Researcher: The surface this nanobody covers is a mostly helical face of ClpS, a bacterial adapter protein for the Clp protease.
The target sequence is MFTVMMHNDDYTTMEFVVEALITVFHKSPTEANRIMLHIHFKGSGMCGIYPYEVAETKVSKVREMSRKEGFPLRCSLEHA
The starting nanobody is EVQLVESGGGLVQPGGSLRLSCTTSTSLSSALYVGWYRQAPGKQRELVASIIFDRGTNYADSMKGRFTISRDNARNTVFLEMNNLTTEDTAVYYCNAVYDNDDDDLDDYWGQGTQVTVSS

Co-folded model of the target and the binder:
């Protein structure tokens, strides 16, 4: 099982982060906002824990969404 | 433990106004985030308005400039001014505050909510 981490940067909007958490990671609006705040104030936040193939697919989806909007949002995988 | 207590809800006619208050039991000036959410029957809790320490205010698009969030740090109170209310604004309104935890985490707290009912 792998943890997907999302990392803070100075360019990606908070609204985009919340949208990604809801649409890709299926977070409720309140959970998404809480994770976004953790990313903003603590530098990173946990998006979820998944089998490797699922985690990699979700990271790829976020990367595609970020590229389309021109944001440098970074996700990483860590062994859980 | 931080406690949040909402007040100011009630019954109001369409087109009316209400001012909600949320009083915190600890220093509001040390909060990283304060926000108002609402939940109508059968719907998910949704953000209404927020203040983020280093970013300022934010509003959900559906507020249409009708709602204003503010804070009075001296009184440890967050306000939500709601104008031109419609029946679609009927919901339980919740106050939320987020504080820094020294252990690489955040502590977040919720009030129990105050009912706002917009009806003829």
């Amino acid at each position: 099982m792998f943890t997907v981490m999302m990392h803070n940067d100075d360019y990606t909007t908070m609204e985009f982060v919340v949208e990604a958490l809801i649409t890709v990671f299926h977070k409720s609006p309140t959970e998404a906002n809480r994770i976004m705040l953790h990313i903003h104030f603590k530098g990173s936040g946990m998006c979820g824990i998944y089998p490797y193939e699922v985690a990699e697919t979700k990271v790829s989806k976020v990367r595609e969404m970020s590229r389309k909007e021109g944001f440098p949002l970074r996700c990483s995988l860590e062994h859980a | 433990e931080v406690q949040l207590v909402e007040s100011g809800g009630g019954l109001v006619q369409p087109g009316g106004s209400l001012r909600l208050s949320c009083t915190t039991s600890t220093s509001l000036s040390s909060a990283l985030y304060v926000g108002w959410y609402r939940q109508a029957p059968g719907k998910q809790r949704e953000l209404v308005a927020s203040i983020i320490f280093d970013r300022g205010t934010n509003y959900a698009d559906s507020m249409k400039g009708r709602f204003t969030i503010s804070r009075d740090n001296a009184r440890n109170t967050v306000f939500l001014e709601m104008n031109n209310l419609t029946t679609e604004d009927t919901a339980v309104y919740y106050c939320n505050a987020v504080y820094d935890n020294d252990d690489d985490d955040l502590d977040d707290y919720w009030g129990q909510g105050t009912q706002v009912t917009v009806s003829s």

Modeller: Numbering each chain sequentially, that face offers nonpolar Met14, Leu37 and Phe41 among polar and charged neighbours. The binder's CDR loops cover these, while its framework meets target Pro29, Thr30 and Asn33. All structures and outcomes here are model predictions, plausible but unverified by experiment.

Researcher: Would you expect N101D, in CDR3, to help the binder engage the target?

Modeller: No, predicted engagement seems unaffected. Binder Asn101 has no lasting contact, and aspartate only grazes target Lys42, apparently too little for its charge to matter. The starting design remains the current lead.

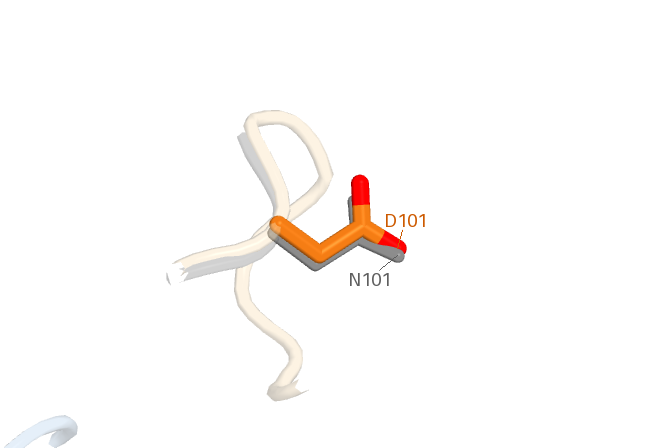
N101D, with no target residue near enough to draw; close-ups show old side chains gray, new ones orange and target residues blue. In every panel, a dashed line is a polar contact in that particular model; the text goes by what most predictions agree on, which may be fewer bonds.

Researcher: Does binding survive Y33D, in CDR1, intact?

Modeller: No, it is predicted to weaken. Binder Tyr33 hydrogen-bonds to target Asn33 and rests against Leu37. The variant cannot be placed reliably, perhaps because a small, charged side chain covers leucine poorly.

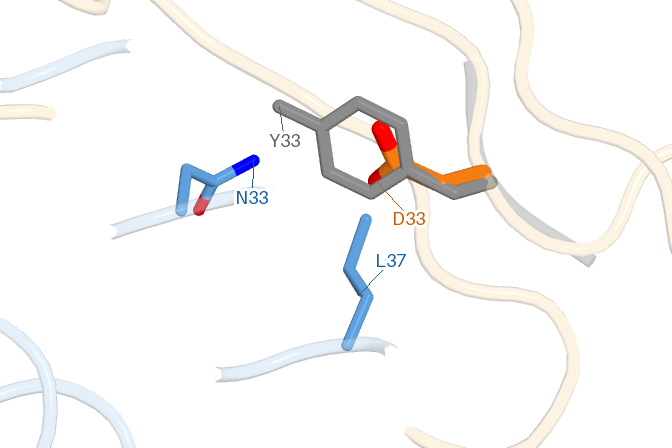
Y33D with target Asn33 and Leu37.

Researcher: How would D54E+D104H+L106T change engagement?

Modeller: It is expected to weaken it greatly. Binder Asp54 in CDR2 hydrogen-bonds to target His40. In CDR3, the backbones of Asp104 and Leu106 bond to target His38 and Arg34 respectively, and the leucine lies against Leu37, His38 and Lys42. No dependable arrangement emerges, and the three effects can't be separated.

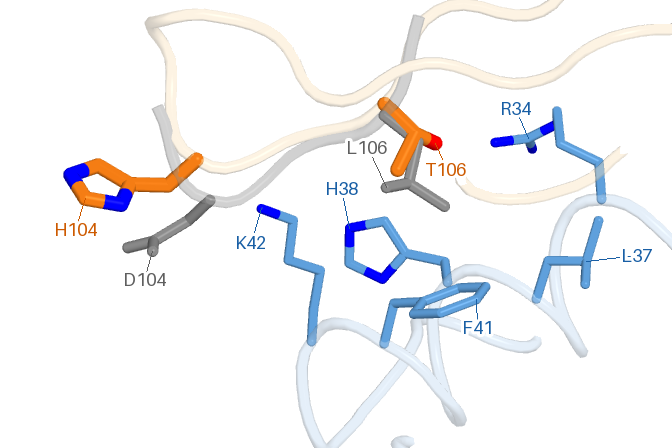
L106T and D104H with target Arg34, Leu37, His38, Phe41 and Lys42.

Researcher: How would L32T+I52Y change the interaction?

Modeller: It would likely weaken it sharply. Binder Leu32 in CDR1 and Ile52 in CDR2 both touch target Phe41, and Ile52 also reaches Met14. The variant has no clear binding position; added polarity or bulk may disturb this nonpolar patch.

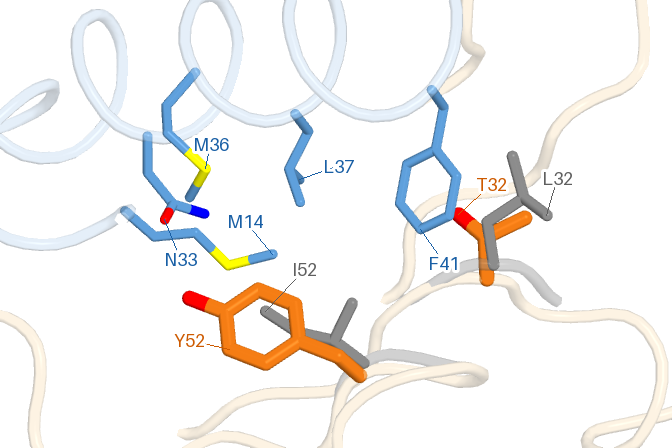
I52Y and L32T with target Met14, Asn33, Met36, Leu37 and Phe41.

Researcher: Does D104N help or hurt?

Modeller: Neither, in the prediction. Binder Asp104's backbone bond to target His38 gives way to glancing contact with His38 and Lys42, so neither that bond nor the charge seems essential.

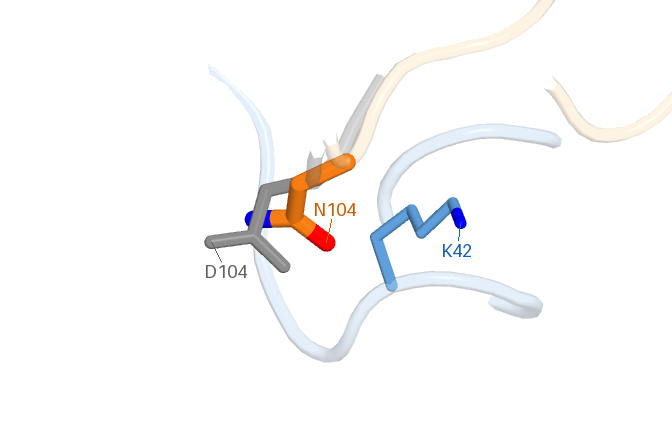
D104N with target Lys42.

Researcher: Is binding impaired by Y33F+L106H?

Modeller: Yes, predicted binding is severely impaired. The binder loses the hydroxyl available to target Asn33 and gains a polar ring where Leu106 met target Leu37. With no trustworthy placement, this variant alone can't tell us which matters.

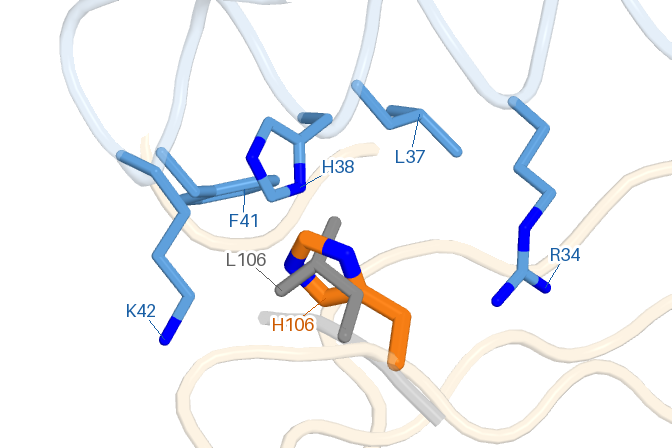
L106H with target Arg34, Leu37, His38, Phe41 and Lys42.

Researcher: Would you expect D104S to help?

Modeller: No, computed engagement stays about level. Like asparagine, serine gives up the backbone bond and merely brushes target His38 and Lys42. This position appears to tolerate small polar residues.

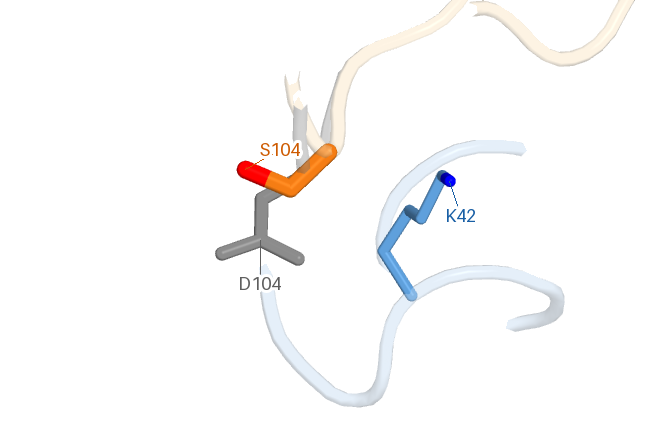
D104S with target Lys42.

Researcher: Does binding survive L32V+Y33V intact?

Modeller: No, it weakens in the model. Both valines touch target Phe41, and Val33 still meets Leu37, but the bond to target Asn33 disappears. Binder Val98 leaves Leu37, and Leu106 trades His38 for Phe41. New backbone bonds to target Thr30 and Lys42 apparently don't compensate for the smaller side chains.

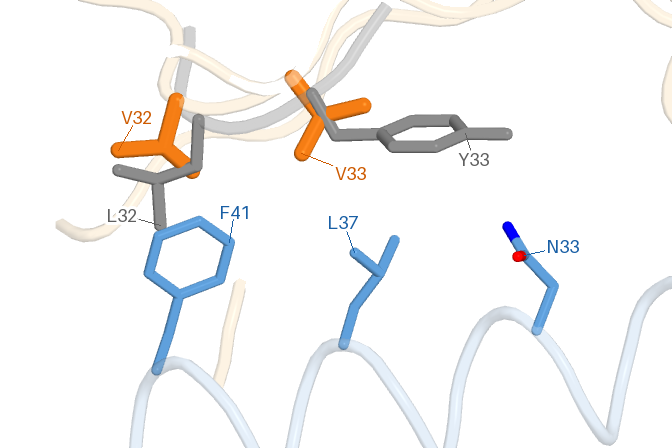
Y33V and L32V with target Asn33, Leu37 and Phe41.

Researcher: How would I52Y+R55Y, both in CDR2, change engagement?

Modeller: It weakens predicted engagement. Binder Tyr52 keeps target Met14 but exchanges Phe41 for Met36 and Leu37. Tyr55 loses the arginine's contacts with Met14 and His40. Either loss could be responsible.

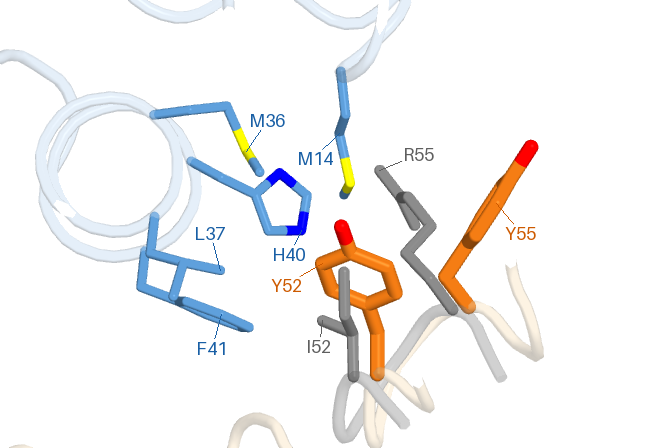
I52Y and R55Y with target Met14, Met36, Leu37, His40 and Phe41.

Researcher: How would L106I change the interaction?

Modeller: It likely wouldn't change predicted binding. Isoleucine preserves the backbone bond to target Arg34 and the contacts with Leu37, His38 and Lys42, and also leans on Arg34. Binder Asp104 loses its bond to His38, but a similar nonpolar side chain seems sufficient.

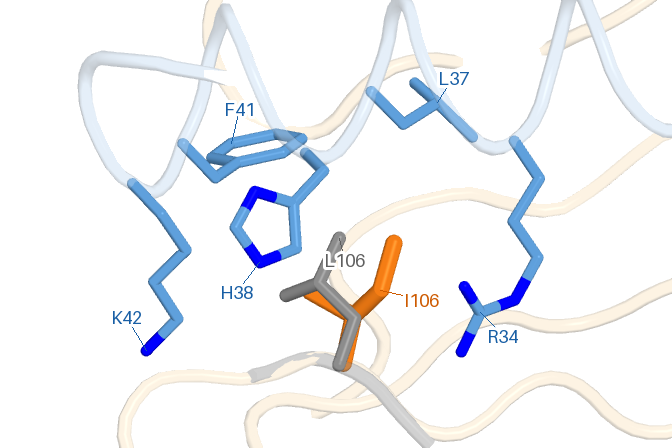
L106I with target Arg34, Leu37, His38, Phe41 and Lys42.

Researcher: Does L32P+I52V help or hurt?

Modeller: It is predicted to hurt badly. Both original residues touch target Phe41, and the variant finds no convincing fit. Proline may distort CDR1, or valine may be too short for the Met14 and Phe41 patch.

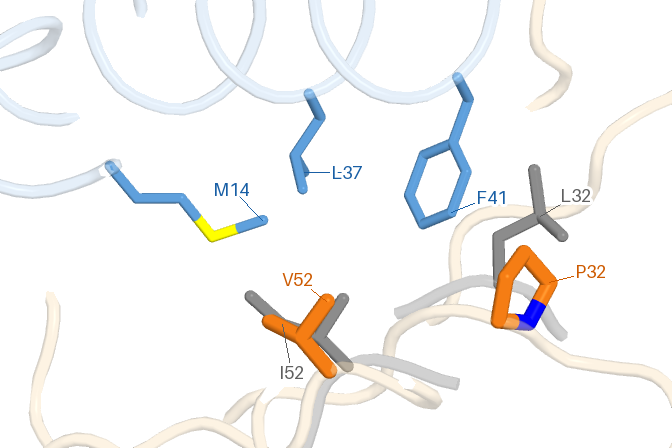
I52V and L32P with target Met14, Leu37 and Phe41.

Researcher: Is binding impaired by N58D+D105E?

Modeller: No, it is preserved in the model. Binder position 58 in CDR2, previously skimming target Glu15, now puts a like charge beside it. Glu105 loses the aspartate's salt bridge to Arg34 and hydrogen bond to His38, only grazing His38 and Lys42. The contacts don't explain why this costs so little.

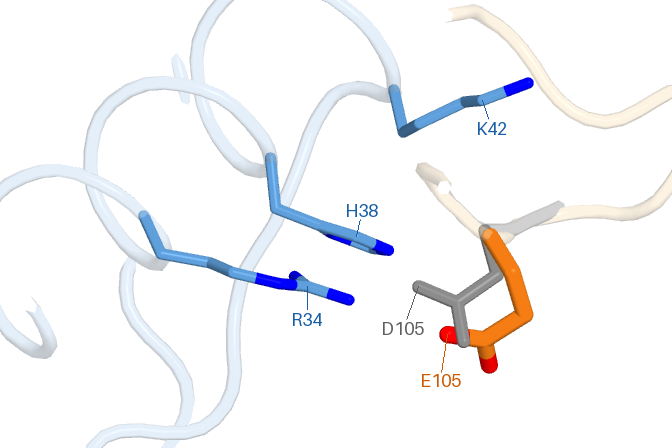
D105E with target Arg34, His38 and Lys42.

Researcher: Would you expect L32F to help?

Modeller: No, it should hinder predicted engagement. Leucine and phenylalanine both sit against target Phe41, so the contacts offer no explanation. The starting design is still the current lead.

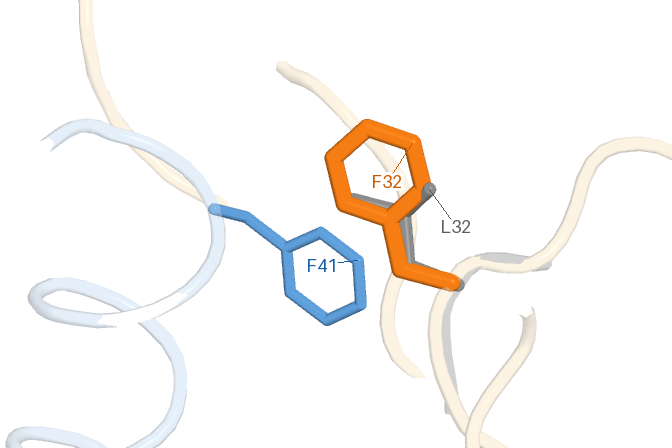
L32F with target Phe41.

Researcher: Does binding survive Y33F alone?

Modeller: Yes, and it is predicted to improve, making this the current lead. Binder Phe33 rests against target Asn33 and Leu37 without the hydrogen bond, and binder Asp54 gains contact with Phe41. The ring seems to matter more than the hydroxyl. This also implicates histidine in the earlier Y33F+L106H result.

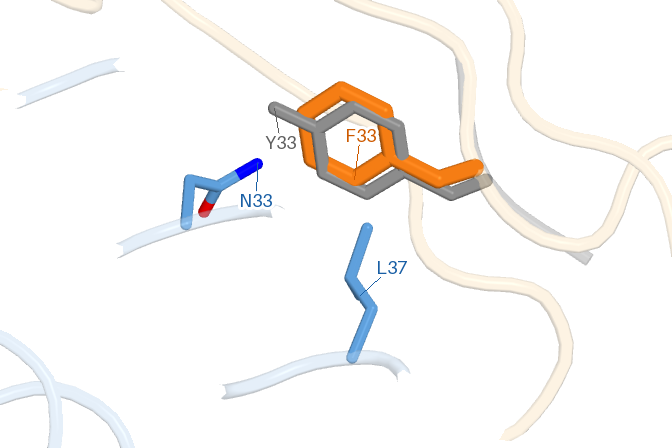
Y33F with target Asn33 and Leu37.

Researcher: How would N58K+V98I+D108E change that lead's engagement?

Modeller: It strengthens computed engagement, and all three carry forward. Binder Lys58 turns a marginal contact with target Glu15 into a salt bridge, and Ile52 gains Leu37. In CDR3, Ile98 touches Leu37 more lightly than valine did, and Glu108 just brushes Arg34, where aspartate formed a salt bridge. The new charge pair is a plausible cause, but it isn't isolated.

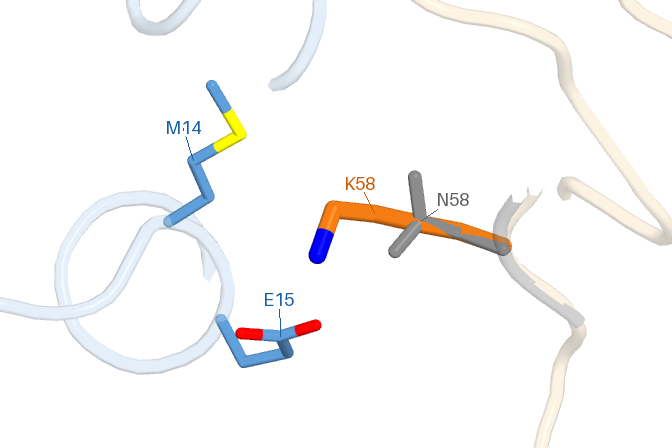
N58K with target Met14 and Glu15.

Researcher: How would L32Y+F53I change the interaction?

Modeller: It is expected to strengthen it, and this variant becomes the current lead. Binder positions 32 and 53 touch target Phe41 before and after, while Ile52 loses Leu37. Since L32F alone fared worse, a ring at 32 may need a smaller neighbour in CDR2, or the hydroxyl may matter. The contacts don't settle it.

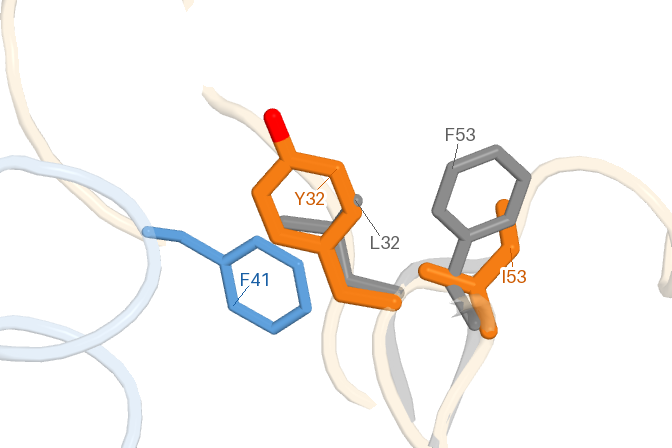
L32Y and F53I with target Phe41.

Researcher: Does D54K+R55D help or hurt?

Modeller: It hurts greatly in the prediction. Binder Asp54 bonds to target His40 and touches Phe41, while Arg55 skims Met14 and His40. Neither replacement holds a contact. Binder Ile53 also leaves Phe41 and Lys58 loses Glu15, while Tyr59 meets Met14 and Met36, suggesting that the reversed charges displace CDR2.

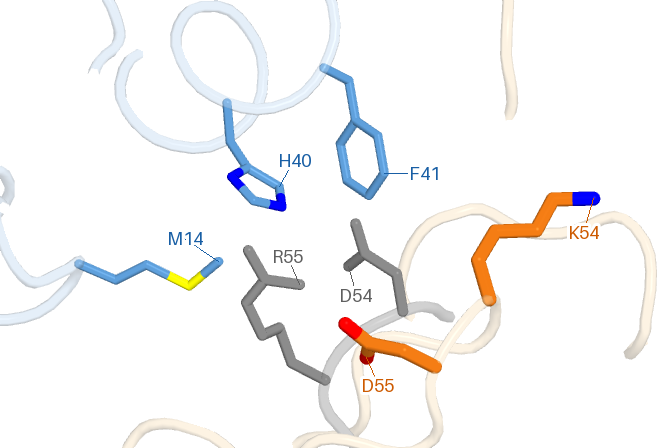
D54K and R55D with target Met14, His40 and Phe41.

Researcher: Is binding impaired by I52M+I98T+D104Q?

Modeller: Yes, predicted binding is impaired. The replaced positions keep their contacts, binder Met52 adds target Leu37, and Arg55 settles against Met14. However, CDR3 loses Asn101's backbone bond to target Lys42, and both Asp105's salt bridge and Leu106's backbone bond to Arg34. A loosened loop may explain the result, though no single replacement can be blamed.

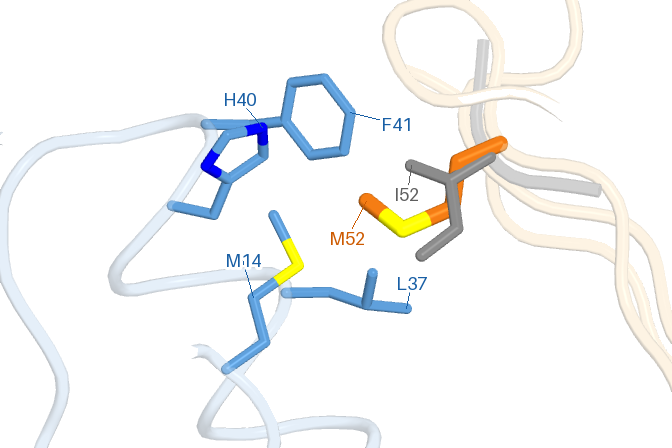
I52M with target Met14, Leu37, His40 and Phe41.

Researcher: Would you expect L106D to help?

Modeller: No, it should greatly hinder modelled engagement. Binder Leu106 covers target Leu37 and His38 and bonds to Arg34 through its backbone. With aspartate, the binder's placement becomes uncertain, probably because a charge replaces nonpolar cover. That fits the tolerance of isoleucine and the poor showing of variants carrying threonine or histidine.

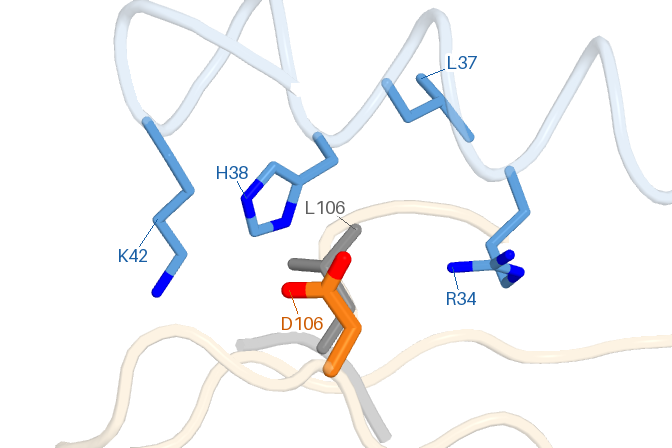
L106D with target Arg34, Leu37, His38 and Lys42.

Researcher: Which design is best overall?

Modeller: The one carrying L32Y+Y33F+F53I+N58K+V98I+D108E. Its predicted binding is far better than the start's, with a confidently modelled interface in which binder Glu108 does form a salt bridge to target Arg34.
Its sequence is EVQLVESGGGLVQPGGSLRLSCTTSTSLSSAYFVGWYRQAPGKQRELVASIIIDRGTKYADSMKGRFTISRDNARNTVFLEMNNLTTEDTAVYYCNAIYDNDDDDLDEYWGQGTQVTVSS

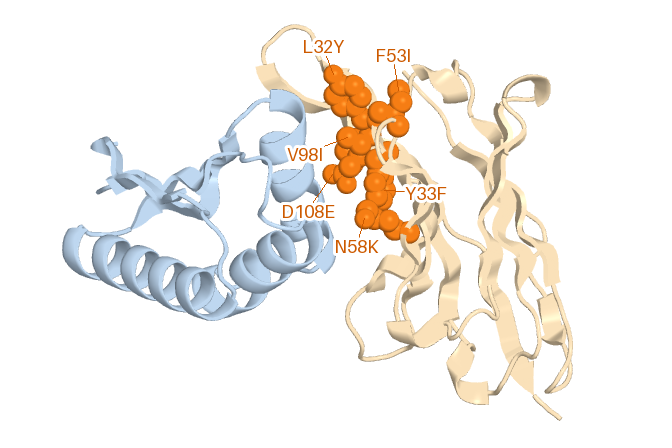
The final complex, with the target pale blue, the binder pale orange and side chains differing from the start as orange spheres.

Researcher: What does this target want from a binder?

Modeller: The predictions favor nonpolar cover over target Met14, Leu37 and Phe41. That means phenylalanine at binder position 33, leucine or isoleucine at 106, and isoleucine at 52, where every variant with a replacement fared worse, though always alongside other changes. Tyr32 and Ile53 suit Phe41 as a pair.

Around that patch, they favor complementary polar partners: binder Asp54 for target His40, Lys58 for Glu15, Asp100 for Lys42, and acidic residues at 105 and 108 near Arg34. The framework contacts with target Pro29, Thr30 and Asn33 persist, but their importance is untested. Binder positions 101 and 104 accept modest polar replacements.

The predictions argue against small side chains at 33, polar or charged ones at 106, phenylalanine alone at 32, and reversing the charges at 54 and 55 together.